Scientist: The target is the Activator of Hsp90 ATPase homologue 1/2-like C-terminal domain-containing protein from Amycolatopsis: MPHVLGDAWDFLVGRDGVQIWLGPGTELPREGGVSYETANGTTGKVDRFTPREAVRLTWRPKDWEHDSTVQLTVSAAGQKTVVKFEQDRLADADERAEQRAYWTDVIEHLTAALAER

The starting binder is a nanobody, numbered sequentially rather than by an antibody scheme: QVQLQESGGGLVQAGGSLRLSCAASGSITDLDLAGWYRQAPGKQREFVAISILDYKTYAGSVKGRFTISRDNAKNTVYLQMNSLEPEDTAVYYCNVLSPSRGYWGQGTQVTVSA

Computed backbone of the complex, before any changes:
């Protein structure tokens, strides 16, 4: 992302970014142990929130029969920010491939939205 | 199976207008996170417009000329394109982002002649 880390982080954990990667109708909890539910039925709990570094949370979309773990990490690359989504506890290779494609689309939307701020 | 279908493309003279439609079907039940992208021959796909719940965002090159909208009753996303320029020539793709799934249409060609 062509933005300094502080600006990218504030977007990602703020209202506009959270609606893209986590889901609509919720605020991202800023404290471990706090549960969330989005308006479109995704549920989970924040495991760890480290400002300007990372968020780790459980993530279960509506109609899934299992939880997964998602970690959002930011790091500086000069005057740009690298944003990484990692996901664990996926059921099989097909689900892993689908989620990789999904998070690629998420990053594309986040990048576009941030670039036009 | 096609879950997003674009239509409304075509040939238009510079200064003209087109409205693209993107009809969603199957398991796509809401259009809260929808967008339009375009790809000219030999180039990378680029962002055009995104509708994100409360607001809309546009690429700088199309601001003031293009408008994204949606009609949830028809399960359809639109891109109104006004004051078209030859540089707008591309295949236009719609995208919808649902929890755990992203969907892309097959694209519709827009050609703007001088």
């Amino acid at each position: 992302m062509p933005h300094v880390l502080g600006d990218a982080w504030d977007f990602l954990v703020g209202r506009d970014g959270v609606q893209i990667w986590l889901g609509p109708g919720t605020e991202l909890p800023r404290e471990g142990g706090v549960s969330y539910e989005t308006a479109n039925g995704t549920t989970g709990k924040v495991d760890r929130f480290t400002p300007r570094e990372a968020v780790r949370l459980t993530w279960r979309p509506k109609d899934w029969e299992h939880d997964s773990t998602v970690q959002l990490t930011v790091s500086a690359a000069g005057q740009k920010t690298v944003v990484k989504f990692e996901q664990d506890r996926l059921a099989d290779a097909d689900e892993r491939a689908e989620q990789r494609a999904y998070w690629t689309d998420v990053i594309e939307h986040l990048t576009a939205a941030l670039a036009e701020r | 199976q096609v879950q997003l279908q674009e239509s409304g493309g075509g040939l238009v003279q510079a200064g003209g207008s087109l409205r693209l439609s993107c009809a969603a079907s199957g398991s796509i039940t809401d259009l809260d996170l929808a967008g339009w992208y375009r790809q000219a021959p030999g180039k990378q796909r680029e962002f055009v417009a995104i509708s994100i719940l409360d607001y809309k965002t546009y690429a700088g090159s199309v601001k003031g000329r293009f408008t994204i909208s949606r009609d949830n009753a028809k399960n359809t996303v639109y891109l109104q394109m006004n004051s078209l320029e030859p540089e707008d020539t591309a295949v236009y793709y719609c995208n919808v982002l649902s929890p755990s799934r992203g969907y892309w249409g097959q694209g519709t060609q827009v050609t703007v002649s001088a």

Where does it sit?

Colleague: Mostly against helices. Its framework and CDR3 meet the stretch from target Gln99 to Glu116, CDR1 and CDR2 reach target Gln19, Ile20 and Pro24, and CDR3 also touches target Trp59, Pro61 and Trp64. All structures and binding outcomes here are computed, not measured. The starting binder is our first reference.

Scientist: Is the binder predicted to be weaker or stronger with Asn95Leu + Leu97Ser?

Colleague: Much weaker. In the reference's CDR3, Asn95 hydrogen-bonds to target His109, and Leu97 lies against target Tyr102, Val106 and His109. The mutant has no reliable pose. Losing a polar partner or losing nonpolar bulk could each be responsible.

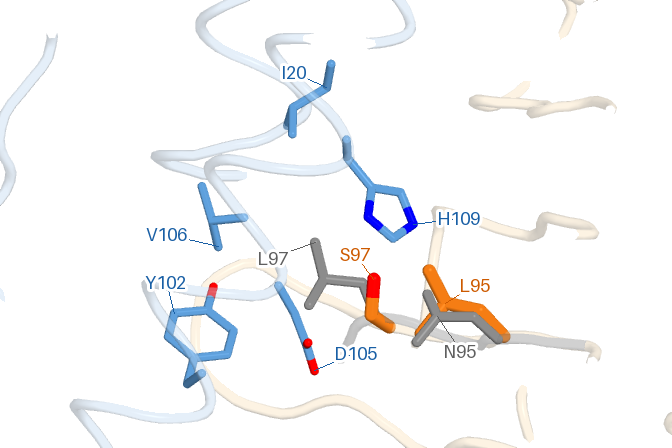
Asn95Leu + Leu97Ser overlaid on the reference pose near target Tyr102, Val106 and His109, with old side chains gray, new ones orange and target residues blue. Dashes in these pictures mark polar contacts in a single prediction; the text goes by what most predictions agree on, which may be fewer bonds.

Scientist: Where does Leu53Met + Leu97Tyr stand in predicted binding?

Colleague: Behind the reference. In CDR2, Met53 keeps target Pro24 but loses Gln19. Tyr97 holds only His109 of leucine's three partners. Binder Tyr37 gains a hydrogen bond to His109, apparently too little to compensate.

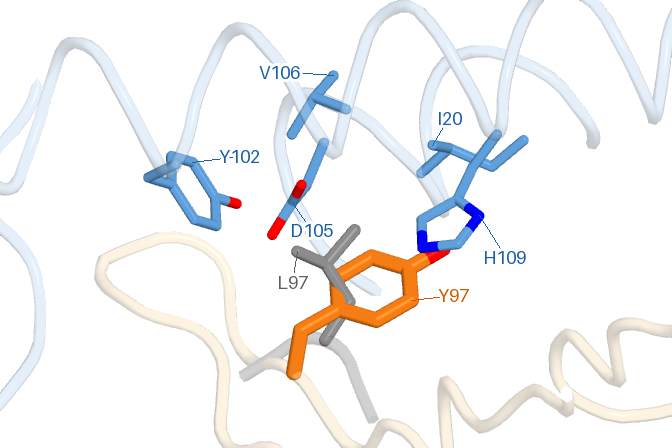
Leu97Tyr beside target Tyr102, Val106 and His109.

Scientist: True or false: Ala59Val + Leu97Tyr is expected to cost binding.

Colleague: True, and heavily. Ala59 in CDR2 only grazes target Glu116 in the reference. With both side chains enlarged, the placement becomes too uncertain to read contacts from.

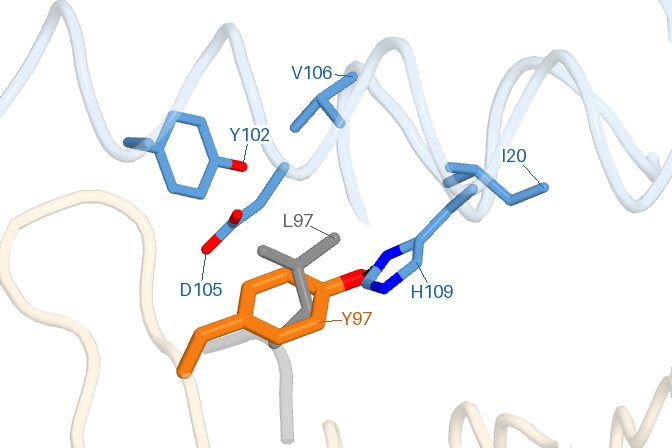
Leu97Tyr with target Tyr102, Asp105 and His109.

Scientist: What is the net predicted effect of Leu97Tyr alone?

Colleague: A large loss. Tyrosine touches target Tyr102 and His109 but not Val106, and new contacts elsewhere don't rescue it. Its ring may be too bulky against this helix. This replacement is harmful enough to account for both preceding losses.

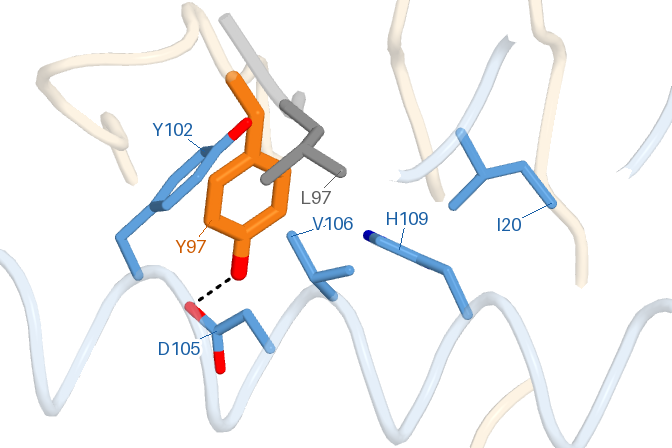
Leu97Tyr among target Ile20, Tyr102, Val106 and His109.

Scientist: Which direction does modelled binding move with Ser100Arg?

Colleague: Downward. Ser100 in CDR3 nestles against target Trp59, Pro61 and Trp64, its backbone hydrogen-bonded to target Gln99. Arginine keeps that bond and forms a salt bridge to target Glu98, but retains only Trp64 of the three. The charge pairing seems a poor trade for that fit.

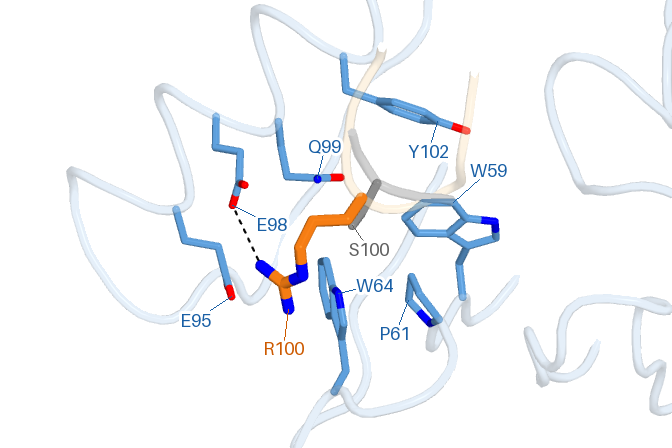
Ser100Arg near target Trp59, Pro61, Trp64 and Glu98.

Scientist: And Ser100Asn: weaker or stronger in the prediction?

Colleague: Weaker. Asparagine keeps target Pro61, Trp64 and the backbone bond to Gln99. Like arginine, it lets go of Trp59, which suggests that contact matters.

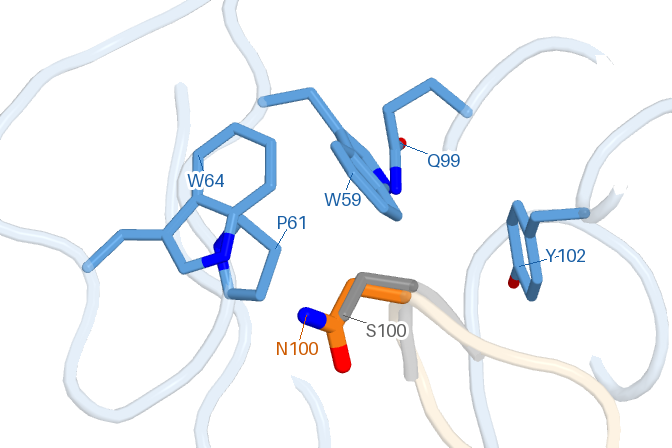
Ser100Asn near target Trp59, Pro61 and Trp64.

Scientist: Where do the predictions put Ile50Leu + Ser100His?

Colleague: Ahead, so it becomes the reference. Leu50 in CDR2 rests on target His109, as isoleucine does. His100 keeps all of serine's partners, and its ring plausibly suits the tryptophans. Binder Tyr37 gains a hydrogen bond to target His109, and binder Pro99 a backbone one to target Tyr102. Neither replacement can take sole credit.

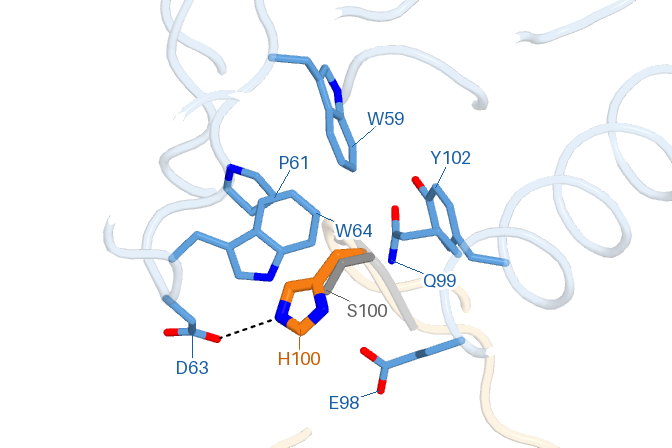
Ser100His with target Trp59, Pro61, Trp64 and Gln99.

Scientist: True or false: Leu97Gln is predicted to cost binding.

Colleague: False; binding is about retained, and the reference stays. Gln97 touches target His109 but gives up Tyr102 and Val106, while binder Leu33 loses His109. The contacts don't explain the tolerance. Glutamine is near leucine in size, which may matter more here than being nonpolar.

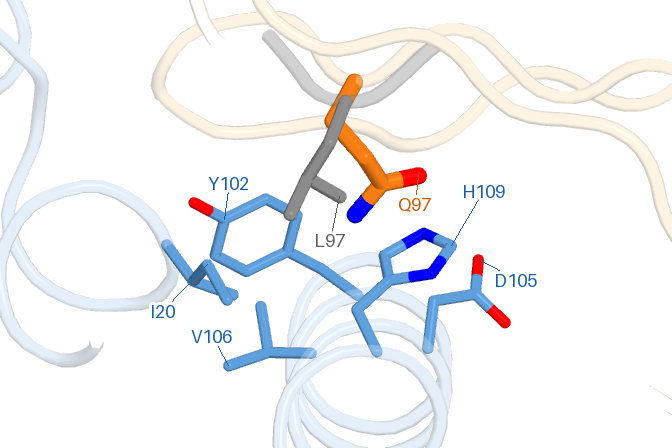
Leu97Gln beside target Tyr102, Val106 and His109.

Scientist: What net effect is computed for Leu97Gly?

Colleague: A large loss, with no dependable pose. Glycine removes the side chain covering target Tyr102, Val106 and His109, and may loosen CDR3. Position 97 seems to need moderate bulk.

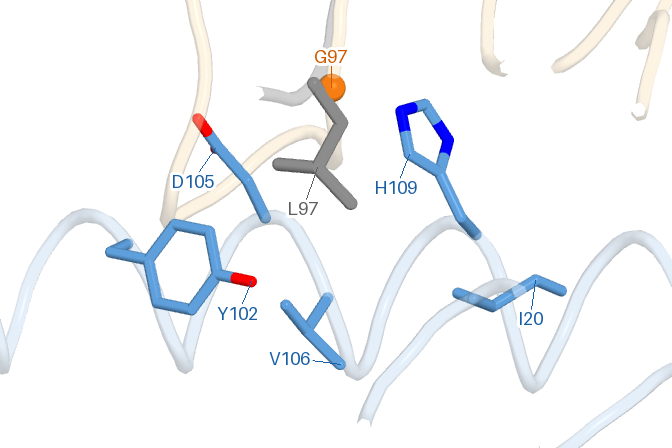
Leu97Gly overlaid on the reference pose near target Tyr102, Val106 and His109.

Scientist: Which way does His100Phe move predicted binding?

Colleague: Downward. Phenylalanine keeps target Trp59, Pro61, Trp64 and the backbone bond to Gln99, so the contacts don't reveal why. Histidine's smaller, polar ring may simply fit better.

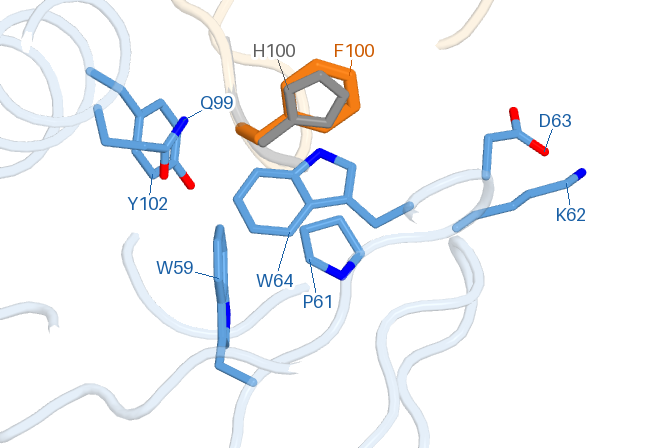
His100Phe with target Trp59, Pro61 and Trp64.

Scientist: Is Leu33Trp + Thr57Tyr modelled as weaker or stronger?

Colleague: Weaker. Leu33 in CDR1 touches target Ile20 and His109. Tryptophan leaves His109, spreads over Gln19, Ile20, Gly23 and Pro24, and hydrogen-bonds to the Gln19 backbone. In CDR2, Tyr57 lies against target Ala113 and Glu116, which threonine only brushes. Despite the added contact, either large ring might disturb how the binder sits.

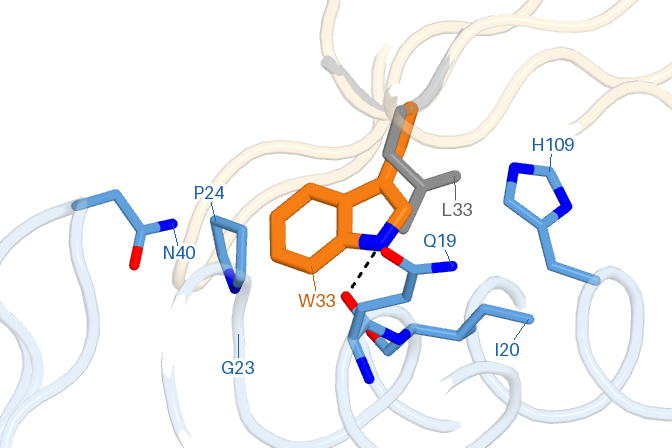
Leu33Trp near target Gln19, Ile20, Gly23 and Pro24.

Scientist: Where does His100Met stand in computed binding?

Colleague: Far behind the reference. Methionine keeps target Trp64 but loses Trp59, Pro61 and the backbone bond to Gln99. Binder Pro99 also loses its bond to target Tyr102. A flexible chain probably holds this part of CDR3 less well than histidine's ring.

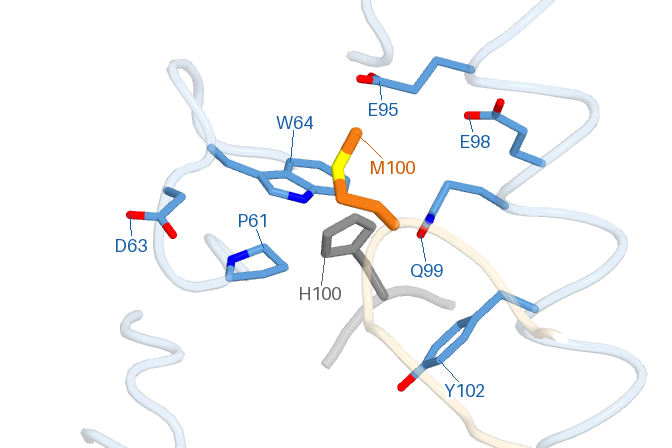
His100Met near target Pro61, Trp64 and Gln99.

Scientist: True or false: Pro99Phe + Arg101Lys should cost binding, by prediction.

Colleague: False; it holds about level, and neither replacement is kept. In CDR3, Phe99 preserves proline's contact with target Asn40 and backbone bond to Tyr102, and adds Lys62. Lys101 remains positive and maintains arginine's salt bridge to target Glu98.

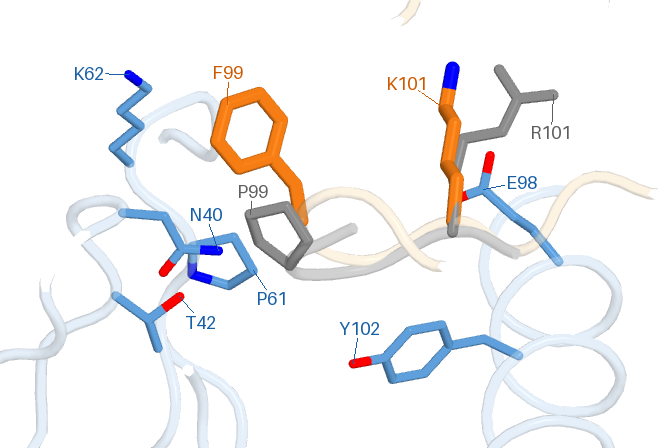
Pro99Phe + Arg101Lys with target Asn40, Lys62, Glu98 and Tyr102.

Scientist: What is the net predicted effect of Thr57Val?

Colleague: A gain, making this the reference. Swapping threonine's hydroxyl for a methyl turns a glancing touch into packing against target Glu116, perhaps along its nonpolar stem. Binder Gly60 gains a backbone hydrogen bond to Glu116, and binder Tyr55 a hydrogen bond and packing with target Asp16, though binder Leu33 loses His109. CDR2 seems to settle closer.

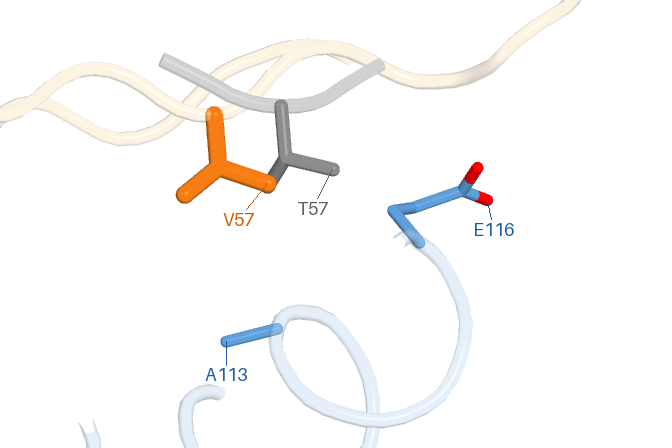
Thr57Val beside target Ala113 and Glu116.

Scientist: Which direction is binding expected to go with Tyr55Asn?

Colleague: Nowhere; it stays about flat, so Tyr55 remains. Asparagine hardly reaches target Asp16, giving up tyrosine's hydrogen bond and packing. Those contacts apparently contribute little.

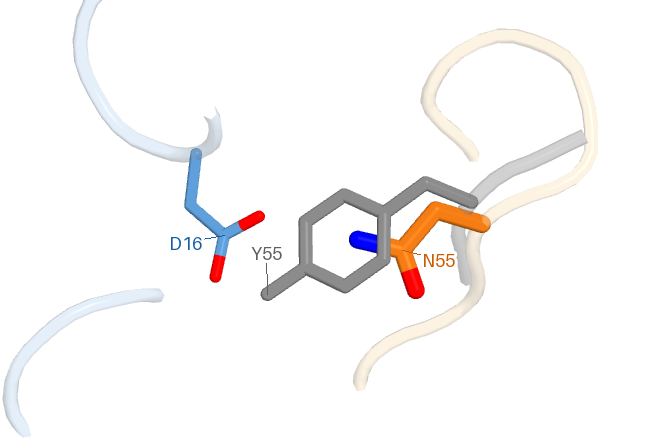
Tyr55Asn beside target Asp16.

Scientist: Weaker or stronger, as modelled, with Leu50Gly + Arg101Tyr?

Colleague: Much weaker. Gly50 has no side chain to rest on target His109, and uncharged Tyr101 loses the salt bridge, only skimming target Glu98 and Tyr102. Binder Tyr37 also loses packing with His109, and binder Phe47 and Gly60 lose target Glu116. Either replacement could drive the loss.

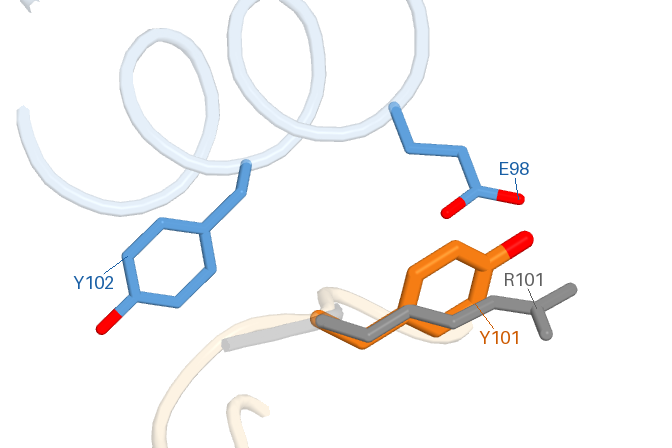
Arg101Tyr near target Glu98 and Tyr102.

Scientist: Where does Tyr55Phe + Ala59His stand in predicted binding?

Colleague: Level with the reference, which stays. Phe55 still leans on target Asp16 but lacks the hydroxyl for a hydrogen bond, again suggesting that bond is dispensable. His59, like alanine, scarcely meets target Glu116.

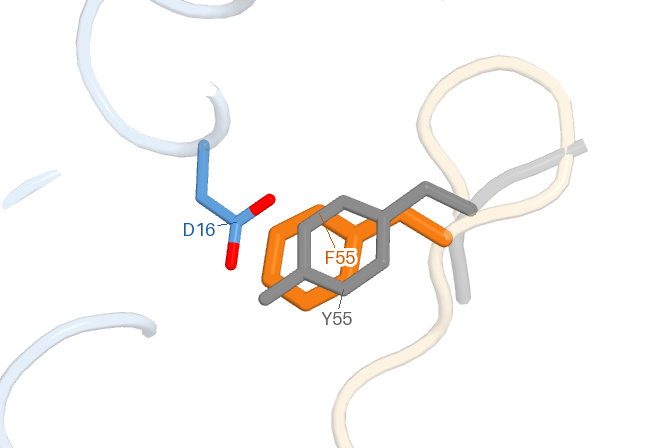
Tyr55Phe beside target Asp16.

Scientist: True or false: Leu53His is predicted to cost binding.

Colleague: False; it gains binding and is kept. Leucine here touches only target Pro24, while histidine also reaches Gln19. Binder Asp54 gains a salt bridge to target Arg15 and a hydrogen bond to Gln19, and binder Asp32 bonds to target Asn40. Some contacts go, including binder Leu97's with target Val106. The polar ring may help seat CDR2 against this partly polar edge.

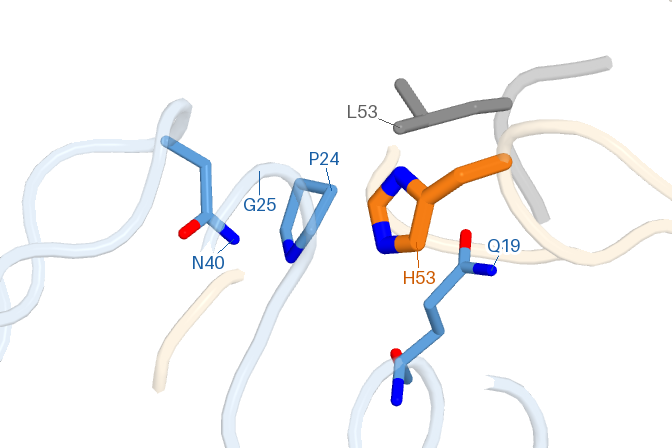
Leu53His with target Gln19, Pro24 and Asn40.

Scientist: Which design is best overall?

Colleague: The one carrying Ile50Leu + Leu53His + Thr57Val + Ser100His, predicted to bind far better than the start and with a confidently modelled interface: QVQLQESGGGLVQAGGSLRLSCAASGSITDLDLAGWYRQAPGKQREFVALSIHDYKVYAGSVKGRFTISRDNAKNTVYLQMNSLEPEDTAVYYCNVLSPHRGYWGQGTQVTVSA

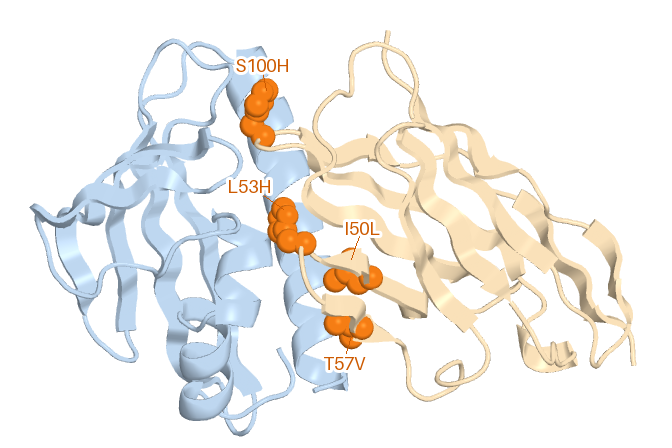
The final complex, with the target pale blue, the binder pale orange and side chains that differ from the start as orange spheres.

Scientist: So what does this target want from a binder?

Colleague: The predictions favor a close fit around target His109, with binder Tyr37 and Asn95 hydrogen-bonding to it and Leu50 and a medium-sized residue at 97, leucine or glutamine, packed against it. At binder position 100 they favor histidine, which meets target Trp59, Pro61 and Trp64 and, in the final model, hydrogen-bonds to Trp64. In CDR2 they favor compact, nonpolar Val57 against target Glu116 and polar His53 against Gln19 and Pro24.

Binder Arg45, Asp54 and Arg101 pair with target Glu108, Arg15 and Glu98 in the final model, though no mutant isolates those salt bridges. Binder position 55 is forgiving, and 99 appears to be.

The predictions disfavor tyrosine or glycine at binder position 97, and arginine, asparagine, phenylalanine or methionine at 100. Judged only as pairs, they also disfavor large rings at 33 and 57, and stripping position 50 while removing the positive charge at 101. Side chains that fit the space fare better than those that merely touch more of the target.